# Editing a minibinder against ISG15

The target was ISG15 ubiquitin like modifier from *Echeneis naucrates*.

Target sequence: MEIFVSTVTESFSLTVQPQDTVGSLKLLIQQKVGAPPGQQRLVIDNGRRTELSDDSRQVQSYGLRSGSTVTLLVVQQNSDKFQIHLITDKGATHTYDVRAEETVAELKRRVEQRERVPVSQQRLVHQSQDLGEGRLVDYGVAAGSTIQLLLRLRGGPTH

Starting binder sequence: SSKESEEKIIEEIIKILNKIIKYRYIFKSKKEVLKEIRKIAKLIKKLPKSREEKEEIAKLVLNYILFYGVLSKEEAKEVLKEIKEELKQ

In silico complex, binder last:
Amino acid sequence: MEIFVSTVTESFSLTVQPQDTVGSLKLLIQQKVGAPPGQQRLVIDNGRRTELSDDSRQVQSYGLRSGSTVTLLVVQQNSDKFQIHLITDKGATHTYDVRAEETVAELKRRVEQRERVPVSQQRLVHQSQDLGEGRLVDYGVAAGSTIQLLLRLRGGPTH
Amino acid sequence: SSKESEEKIIEEIIKILNKIIKYRYIFKSKKEVLKEIRKIAKLIKKLPKSREEKEEIAKLVLNYILFYGVLSKEEAKEVLKEIKEELKQ
């Protein structure tokens, strides 16, 4: 079926199947506008405005049919911040404002600047789990979370 | 510094945009909403950015307004055209 994707300045068509997921629709939109699915918000108005908020649902379950227009909003993922508490290696507690999409690596760089602990010596622990690669939220870090800064033994020279 | 001034301008734009998105709870009419959009346009003009960058910010603002159904697409296009003309000055 043919649908239309619209912004203030753009309108383009896509061919989709009724059983395609919202997630797969967002991948097709990415090919046209470059924005990844996580930066896309979609709304349809079939007499009532409904956001296509569940990426796993089929587009037909939101009432999309041939000739439907979907309004696209491209957003930055990182506009909202929340507070966490870092217990330093010296036992002090410091507050950090972090973004929802912030990575462990980004936080470690901020900890280095503020706490003067080199990234290579940092071990960040949340709920008894070491934070490795990835986003803070992938480890269950949320508003009010406590992260412990522990020191690791220094490794040898990097080669 | 101009970096702190830019951040304050952006915060005010976001504050006004949040009011516009909730217009049925804050404003009596679309005329008042359009007045608030003109405040955003003046703030965008003050940003230490290129004209092209200011136009992209205006498009983003109006895409939010369209997404939340505050203006129709035709209304949002007309307002964007007015803002772009203002930025040429």
């Amino acid at each position: 079926m043919e649908i239309f994707v619209s912004t203030v300045t753009e309108s383009f068509s896509l061919t989709v199947q009724p059983q395609d997921t919202v997630g797969s629709l967002k991948l097709l939109i990415q090919q046209k506008v470059g924005a990844p699915p996580g930066q896309q918000r979609l709304v349809i108005d079939n007499g009532r405005r409904t956001e296509l908020s569940d990426d796993s649902r089929q587009v037909q379950s939101y009432g999309l049919r041939s000739g439907s227009t979907v309004t696209l909003l491209v957003v930055q993922q990182n506009s909202d911040k929340f507070q966490i508490h870092l217990i330093t290696d010296k036992g002090a507690t410091h507050t950090y404002d972090v973004r929802a999409e912030e990575t462990v690596a980004e936080l470690k760089r901020r900890v280095e600047q503020r706490e003067r602990v080199p990234v290579s010596q940092q071990r960040l622990v949340h709920q008894s789990q070491d934070l490795g690669e990835g986003r803070l939220v992938d480890y269950g870090v949320a508003a009010g979370s406590t992260i412990q800064l522990l020191l690791r033994l220094r490794g040898g020279p990097t080669h | 510094s101009s970096k702190e001034s830019e951040e304050k301008i952006i915060e005010e734009i976001i504050k006004i945009l949040n009011k516009i998105i909730k217009y049925r709870y804050i404003f009596k009419s679309k005329k008042e909403v359009l007045k608030e959009i003109r405040k955003i346009a003046k703030l965008i003009k003050k940003l230490p950015k290129s004209r092209e960058e200011k136009e992209e910010i205006a498009k983003l603002v109006l895409n939010y307004i369209l997404f939340y159904g505050v203006l129709s697409k035709e209304e949002a296009k007309e307002v964007l055209k007015e803002i772009k003309e203002e930025l040429k000055q």

All structures and binding outcomes described here were computed, and none has been checked by experiment.

## Step 1: Positions 63, 64, 67 and 69

Changing binder asparagine 63 to lysine, tyrosine 64 to leucine, phenylalanine 67 to glutamate and glycine 69 to isoleucine gave a large predicted loss against the starting design. Originally, Asn63 hydrogen-bonded to the backbone of target Val8, Tyr64 rested on target Leu73, and Phe67 lay against target Arg41, Leu42, Val43, Glu51 and Leu73. The variant could not be placed reliably, and no single edit could be blamed.

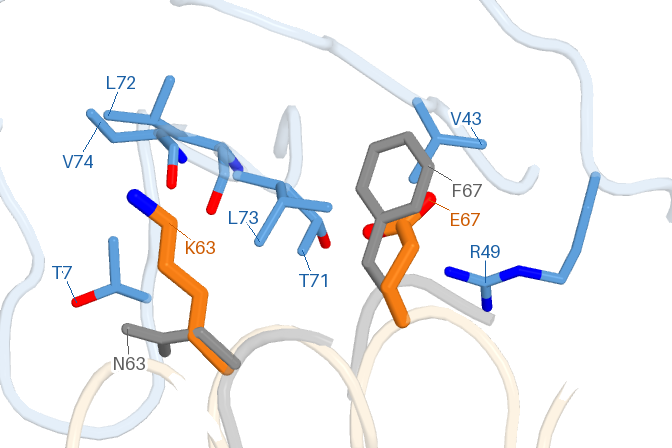
Phenylalanine 67 to glutamate and asparagine 63 to lysine are overlaid on the earlier pose, old side chains gray and new ones orange, with target residues including Thr7, Val43 and Leu73 in blue. Here and below, any dashes link polar atoms that lie close in one sampled model; only those that persist from model to model count as bonds in the text.

## Step 2: Positions 60, 64, 67 and 73

A binder changing leucine 60 to alanine, tyrosine 64 to phenylalanine, phenylalanine 67 to aspartate and lysine 73 to isoleucine was expected to fall far behind the current lead, still the starting design. No dependable complex emerged. Besides losing the Phe67 ring, it gave up the Lys73 amine, which had hydrogen-bonded to target Ser6 and the backbone of Thr7 and Glu10.

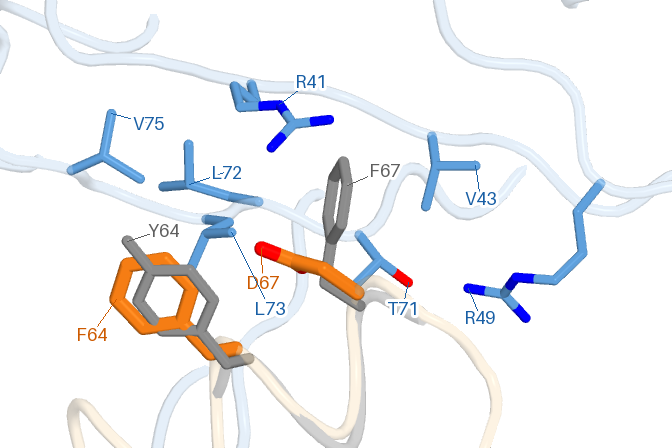
Phenylalanine 67 to aspartate and tyrosine 64 to phenylalanine are overlaid on the earlier pose beside target Arg41, Val43 and Leu73.

## Step 3: Position 76

The computed call for alanine 76 to glycine was a loss. Ala76, on the binder's fourth helix, had pressed against target Val8, whereas glycine only grazed it. Binder Asn63, Lys77 and Leu80 also lost their packing there, which apparently outweighed new contacts from Asn63 to target Thr7 and Leu72.

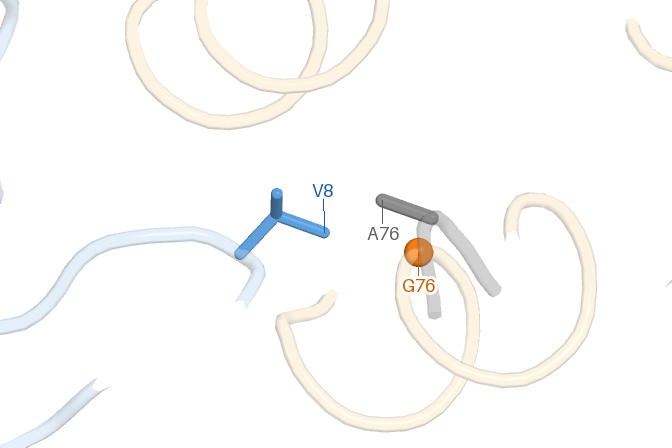
Alanine 76 to glycine is shown with target Val8.

## Step 4: Position 62

Built into the current lead, leucine 62 to histidine greatly loosened predicted binding. Leu62 had only brushed target Val8, so its contacts did not explain the result. A polar ring may have disturbed the binder's own helix packing.

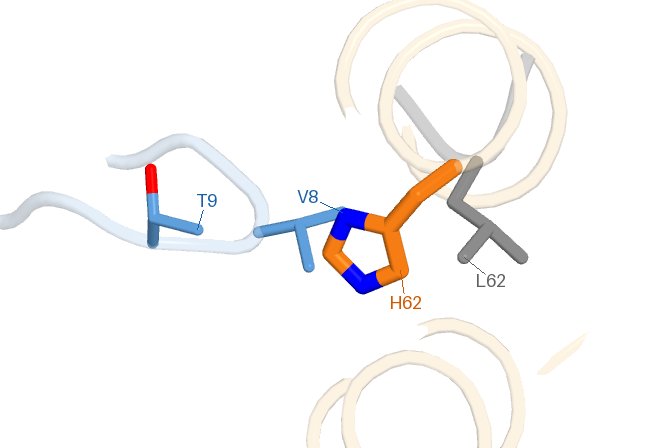
Leucine 62 to histidine is superimposed on the earlier pose near target Val8 and Thr9.

## Step 5: Position 64

Compared with the current lead, the modelled outcome for tyrosine 64 to alanine was a large loss. The tyrosine had leaned on target Leu73, and the variant found no convincing placement. A methyl group was probably too short to cover that hydrophobic side chain.

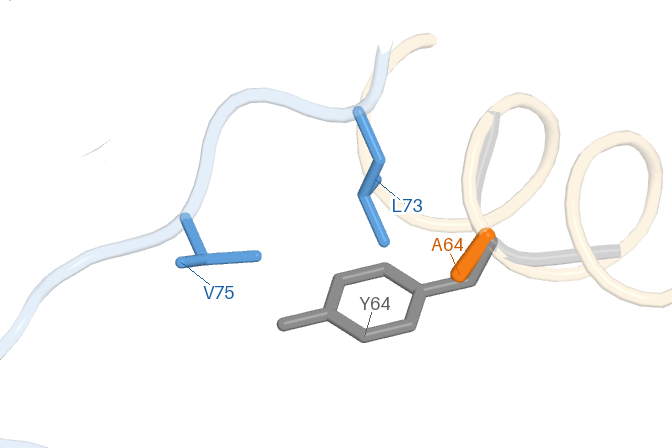
Tyrosine 64 to alanine is overlaid on the earlier pose beside target Leu73 and Val75.

## Step 6: Position 67

Phenylalanine 67 to isoleucine was expected to trail the current lead badly if tested. The flat ring had spanned the target's strands around Val43 and Leu73, while the variant's position was uncertain. Hydrophobicity alone seemed insufficient here.

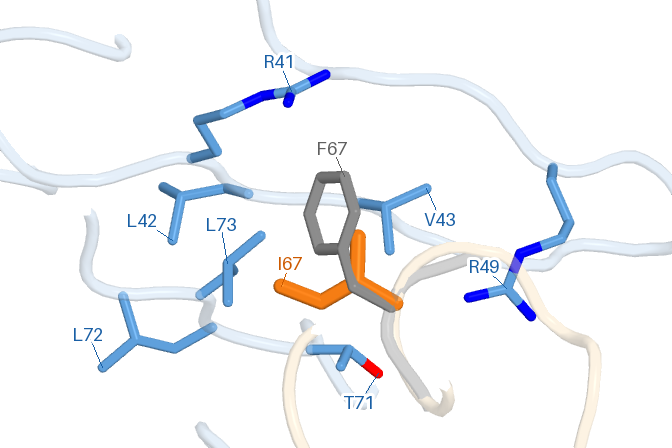
Phenylalanine 67 to isoleucine is laid onto the earlier pose among target Arg41, Val43 and Leu73.

## Step 7: Position 63

The prediction for asparagine 63 to serine was a large loss. Asn63 had both packed against target Val8 and hydrogen-bonded to its backbone. Serine gave no reliable complex, perhaps because its shorter side chain could not reach as the amide had.

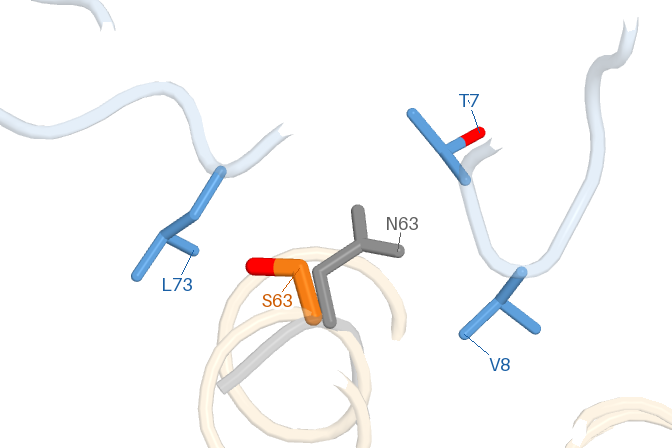
Asparagine 63 to serine is superimposed on the earlier pose near target Thr7, Val8 and Leu73.

## Step 8: Position 67

Introducing phenylalanine 67 to valine sharply weakened computed binding and left the docking unresolved. Like isoleucine, valine branches next to the backbone, which suits helices less well, and it probably covered too little of the target surface around Val43.

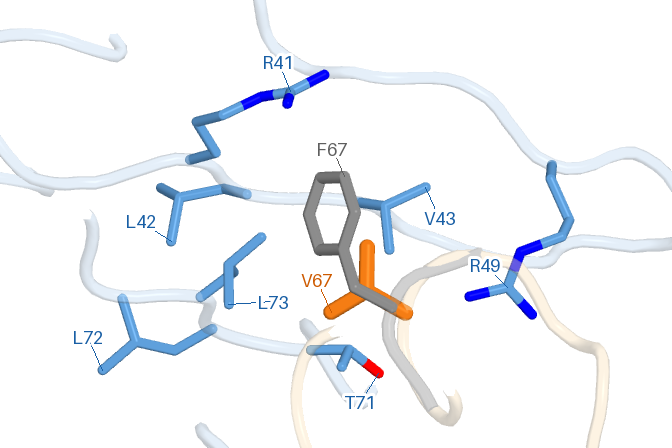
Phenylalanine 67 to valine is overlaid on the earlier pose among target Arg41, Val43 and Leu73.

## Step 9: Position 76

Against the current lead, the predicted outcome for alanine 76 to leucine was a gain, and the edit was kept. Leu76 still met target Val8, while binder Lys73 gained packing on that valine and Leu80 lost it. Together with the glycine result, this suggested that more nonpolar bulk enclosed Val8 better.

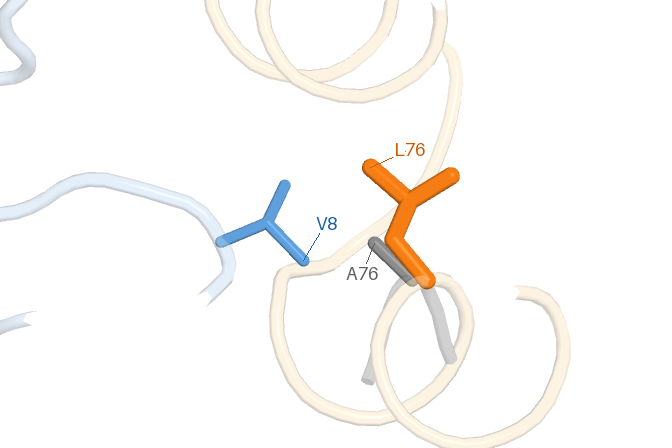
Alanine 76 to leucine is shown with target Val8.

## Step 10: Position 59

Lysine 59 to arginine was expected to finish far behind the current lead, which now carried Leu76. Lys59 had lain against target Thr9, but the variant could not be positioned with confidence. Since the charge was unchanged, the broader guanidinium group may have fitted poorly.

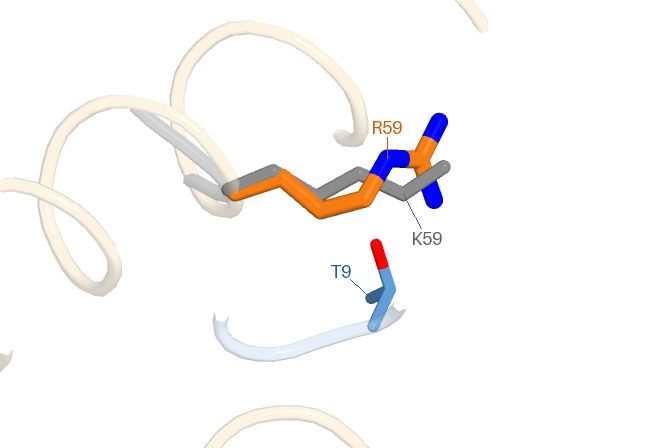
Lysine 59 to arginine is laid onto the earlier pose beside target Thr9.

## Step 11: Position 59

The computed call for lysine 59 to isoleucine was a gain, and Ile59 joined the current lead. It preserved the contact with target Thr9, although binder Lys77 eased off target Val8. A compact nonpolar side chain plausibly met the threonine's methyl group without bringing a charge to the interface.

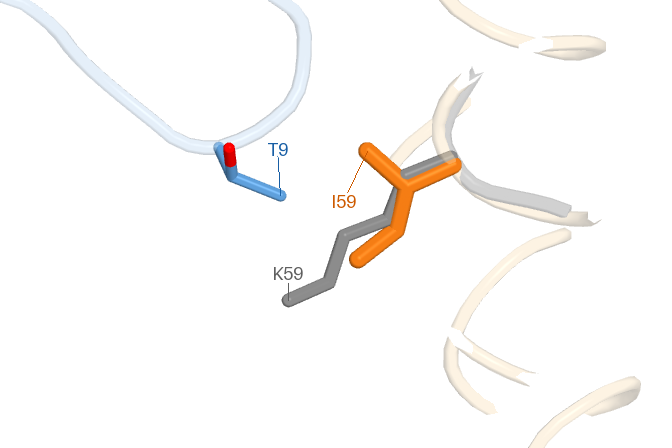
Lysine 59 to isoleucine is shown with target Thr9.

## Step 12: Position 67

Engineered into the current lead, phenylalanine 67 to leucine loosened predicted binding. Leucine retained target Arg41, Val43 and Leu73, kept the hydrogen bond from its own backbone to target Arg49, and added Thr71. It lost target Leu42 and Glu51, suggesting that the ring's breadth mattered.

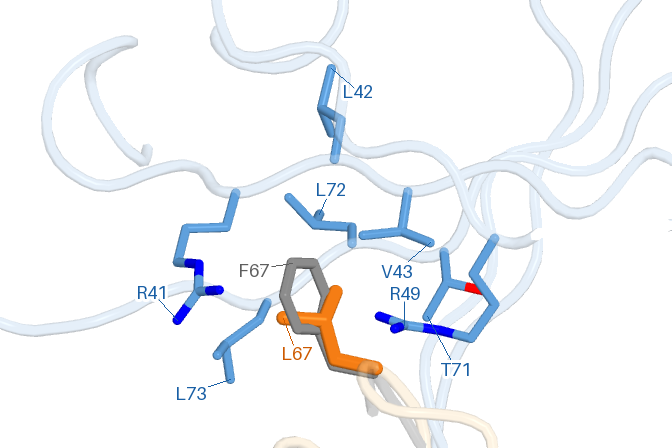
Phenylalanine 67 to leucine appears among target Arg41, Leu42, Val43 and Thr71.

## Step 13: Positions 62, 66, 67 and 68

Leucine 62 to phenylalanine, leucine 66 to methionine, phenylalanine 67 to tryptophan and tyrosine 68 to phenylalanine together gave a large modelled loss against the current lead. Leu66 had nestled against target Thr7, Val8 and Thr71, and Tyr68 had hydrogen-bonded to target Arg41. Crowding or the missing hydroxyl could have contributed, but there was no trustworthy complex to inspect.

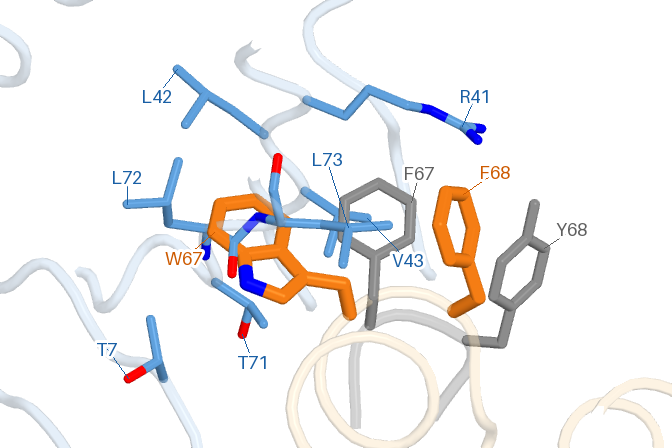
Phenylalanine 67 to tryptophan and tyrosine 68 to phenylalanine are overlaid on the earlier pose near target Arg41, Val43 and Leu73.

## Step 14: Position 59

Isoleucine 59 to leucine was expected to come out about level with the current lead, so Ile59 stayed. Leucine touched target Val8 as well as Thr9, and binder Lys77 regained its packing on Val8. Either aliphatic side chain seemed adequate, and the extra contacts brought no evident benefit.

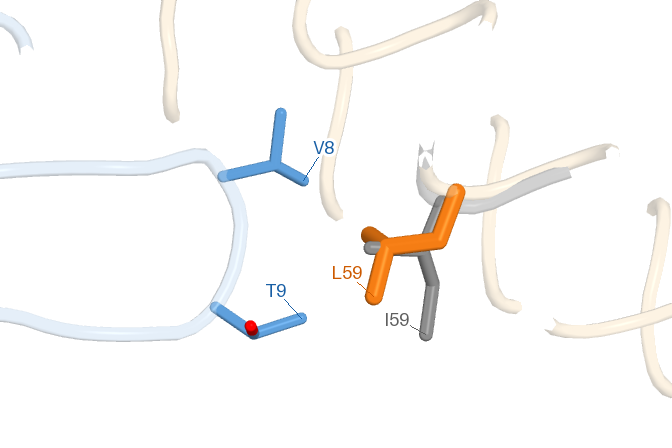
Isoleucine 59 to leucine is shown with target Val8 and Thr9.

## Step 15: Position 77

The prediction for lysine 77 to aspartate was a large loss. Both residues merely skimmed target Val8. Elsewhere, binder Leu62 gained packing on Val8, but Lys73 lost its packing on target Thr7 and its bond to the Glu10 backbone. Aspartate, one helical turn away, may have drawn Lys73 from the target.

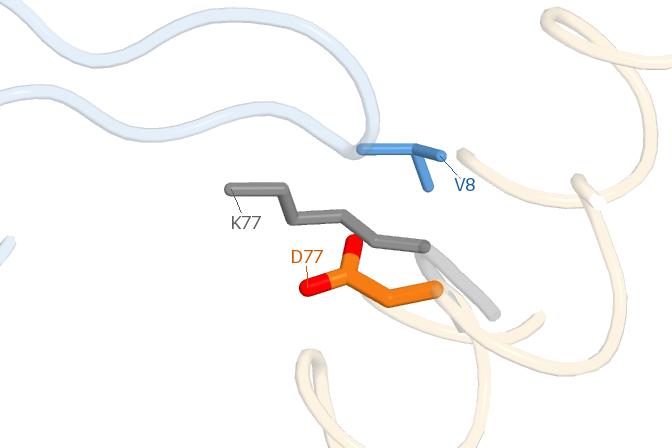
Lysine 77 to aspartate appears beside target Val8.

## Step 16: Positions 18, 41, 60 and 73

Introduced together, asparagine 18 to arginine, alanine 41 to glycine, leucine 60 to glutamine and lysine 73 to arginine tightened predicted binding, and all were retained. Binder positions 18 and 41 made no lasting target contact. Leu60 had scarcely reached target Val74, whereas Gln60 hydrogen-bonded to its backbone.

Arg73 gave up the bond to target Ser6 and the packing on Thr7, but bonded to the backbone of Val8 as well as Thr7 and Glu10. Arginine's several donors may suit this loop's carbonyls, although no edit could be credited separately.

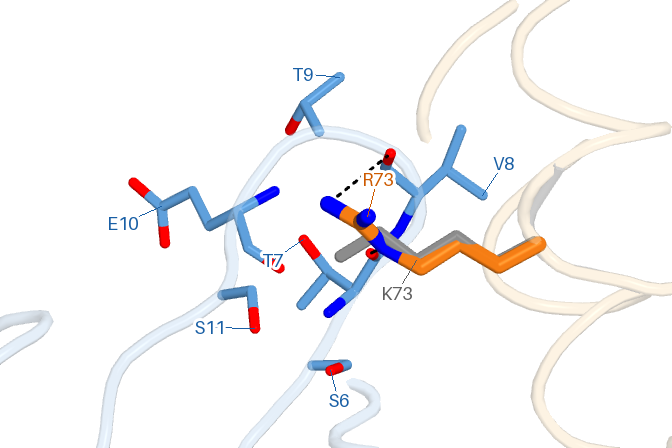
Lysine 73 to arginine is shown along target Ser6 through Ser11, with the old binder laid onto the new pose.

## Step 17: Positions 59, 67, 73 and 76

Relative to the current lead, isoleucine 59 to aspartate, phenylalanine 67 to lysine, arginine 73 to histidine and leucine 76 to glutamate gave a large computed loss. No credible placement was found. Charges replaced the nonpolar partners of target Thr9, Val43 and Val8, probably making burial costly, and histidine lacked arginine's reach.

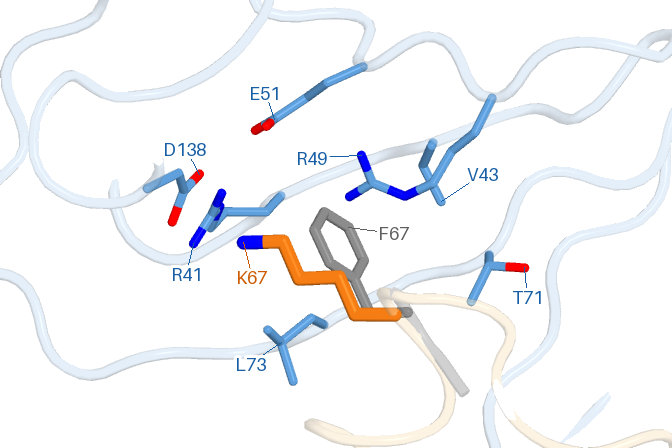
Phenylalanine 67 to lysine is overlaid on the earlier pose among target Arg41, Val43, Arg49 and Glu51.

## Step 18: Position 67

Phenylalanine 67 to methionine was expected to fall behind the current lead. Methionine packed against target Arg41, Val43, Thr71 and Leu73 but lost Leu42, Glu51 and Arg49, including the hydrogen bond. Binder Arg73 also lost its bond to target Val8. The flexible chain apparently anchored the helix less well than the ring.

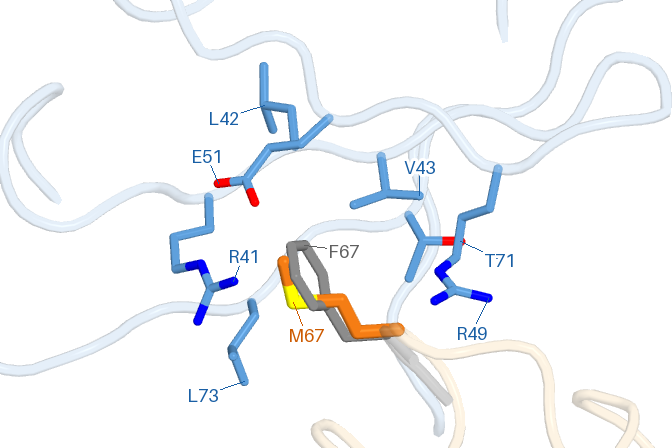
Phenylalanine 67 to methionine appears among target Arg41, Val43, Arg49 and Leu73.

## What the target wanted from a binder

The best design came from step 16 and was predicted to bind far better than the start. It carried Arg18, Gly41, Ile59, Gln60, Arg73 and Leu76.

Final binder sequence: SSKESEEKIIEEIIKILRKIIKYRYIFKSKKEVLKEIRKIGKLIKKLPKSREEKEEIAIQVLNYILFYGVLSREELKEVLKEIKEELKQ

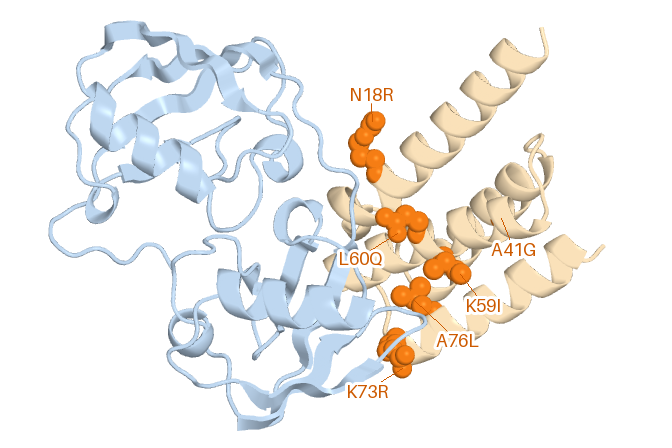
The final complex shows the target in pale blue and the binder in pale orange, with side chains changed from the start as orange spheres.

Against the target's strands, the predictions favored aromatic residues on the binder's third helix: Phe67 across the surface around Val43, and Tyr64 on Leu73. Binder Leu66 added packing, while Tyr68 and Gln60 supplied hydrogen bonds, although none of these three was edited alone.

Around the target loop from Thr7 to Glu10, they favored aliphatic packing, with binder Leu76 on Val8 and isoleucine or leucine at position 59 on Thr9. They also favored donors able to reach the loop's backbone, namely binder Asn63 and a long basic residue at 73, arginine in the best design.

The predictions argued against shrinking binder positions 63, 64 or 76, and against Arg59, His62, Asp77 or several charges on the nonpolar contact face. Every replacement tried for Phe67 was disfavored, even the hydrophobic ones.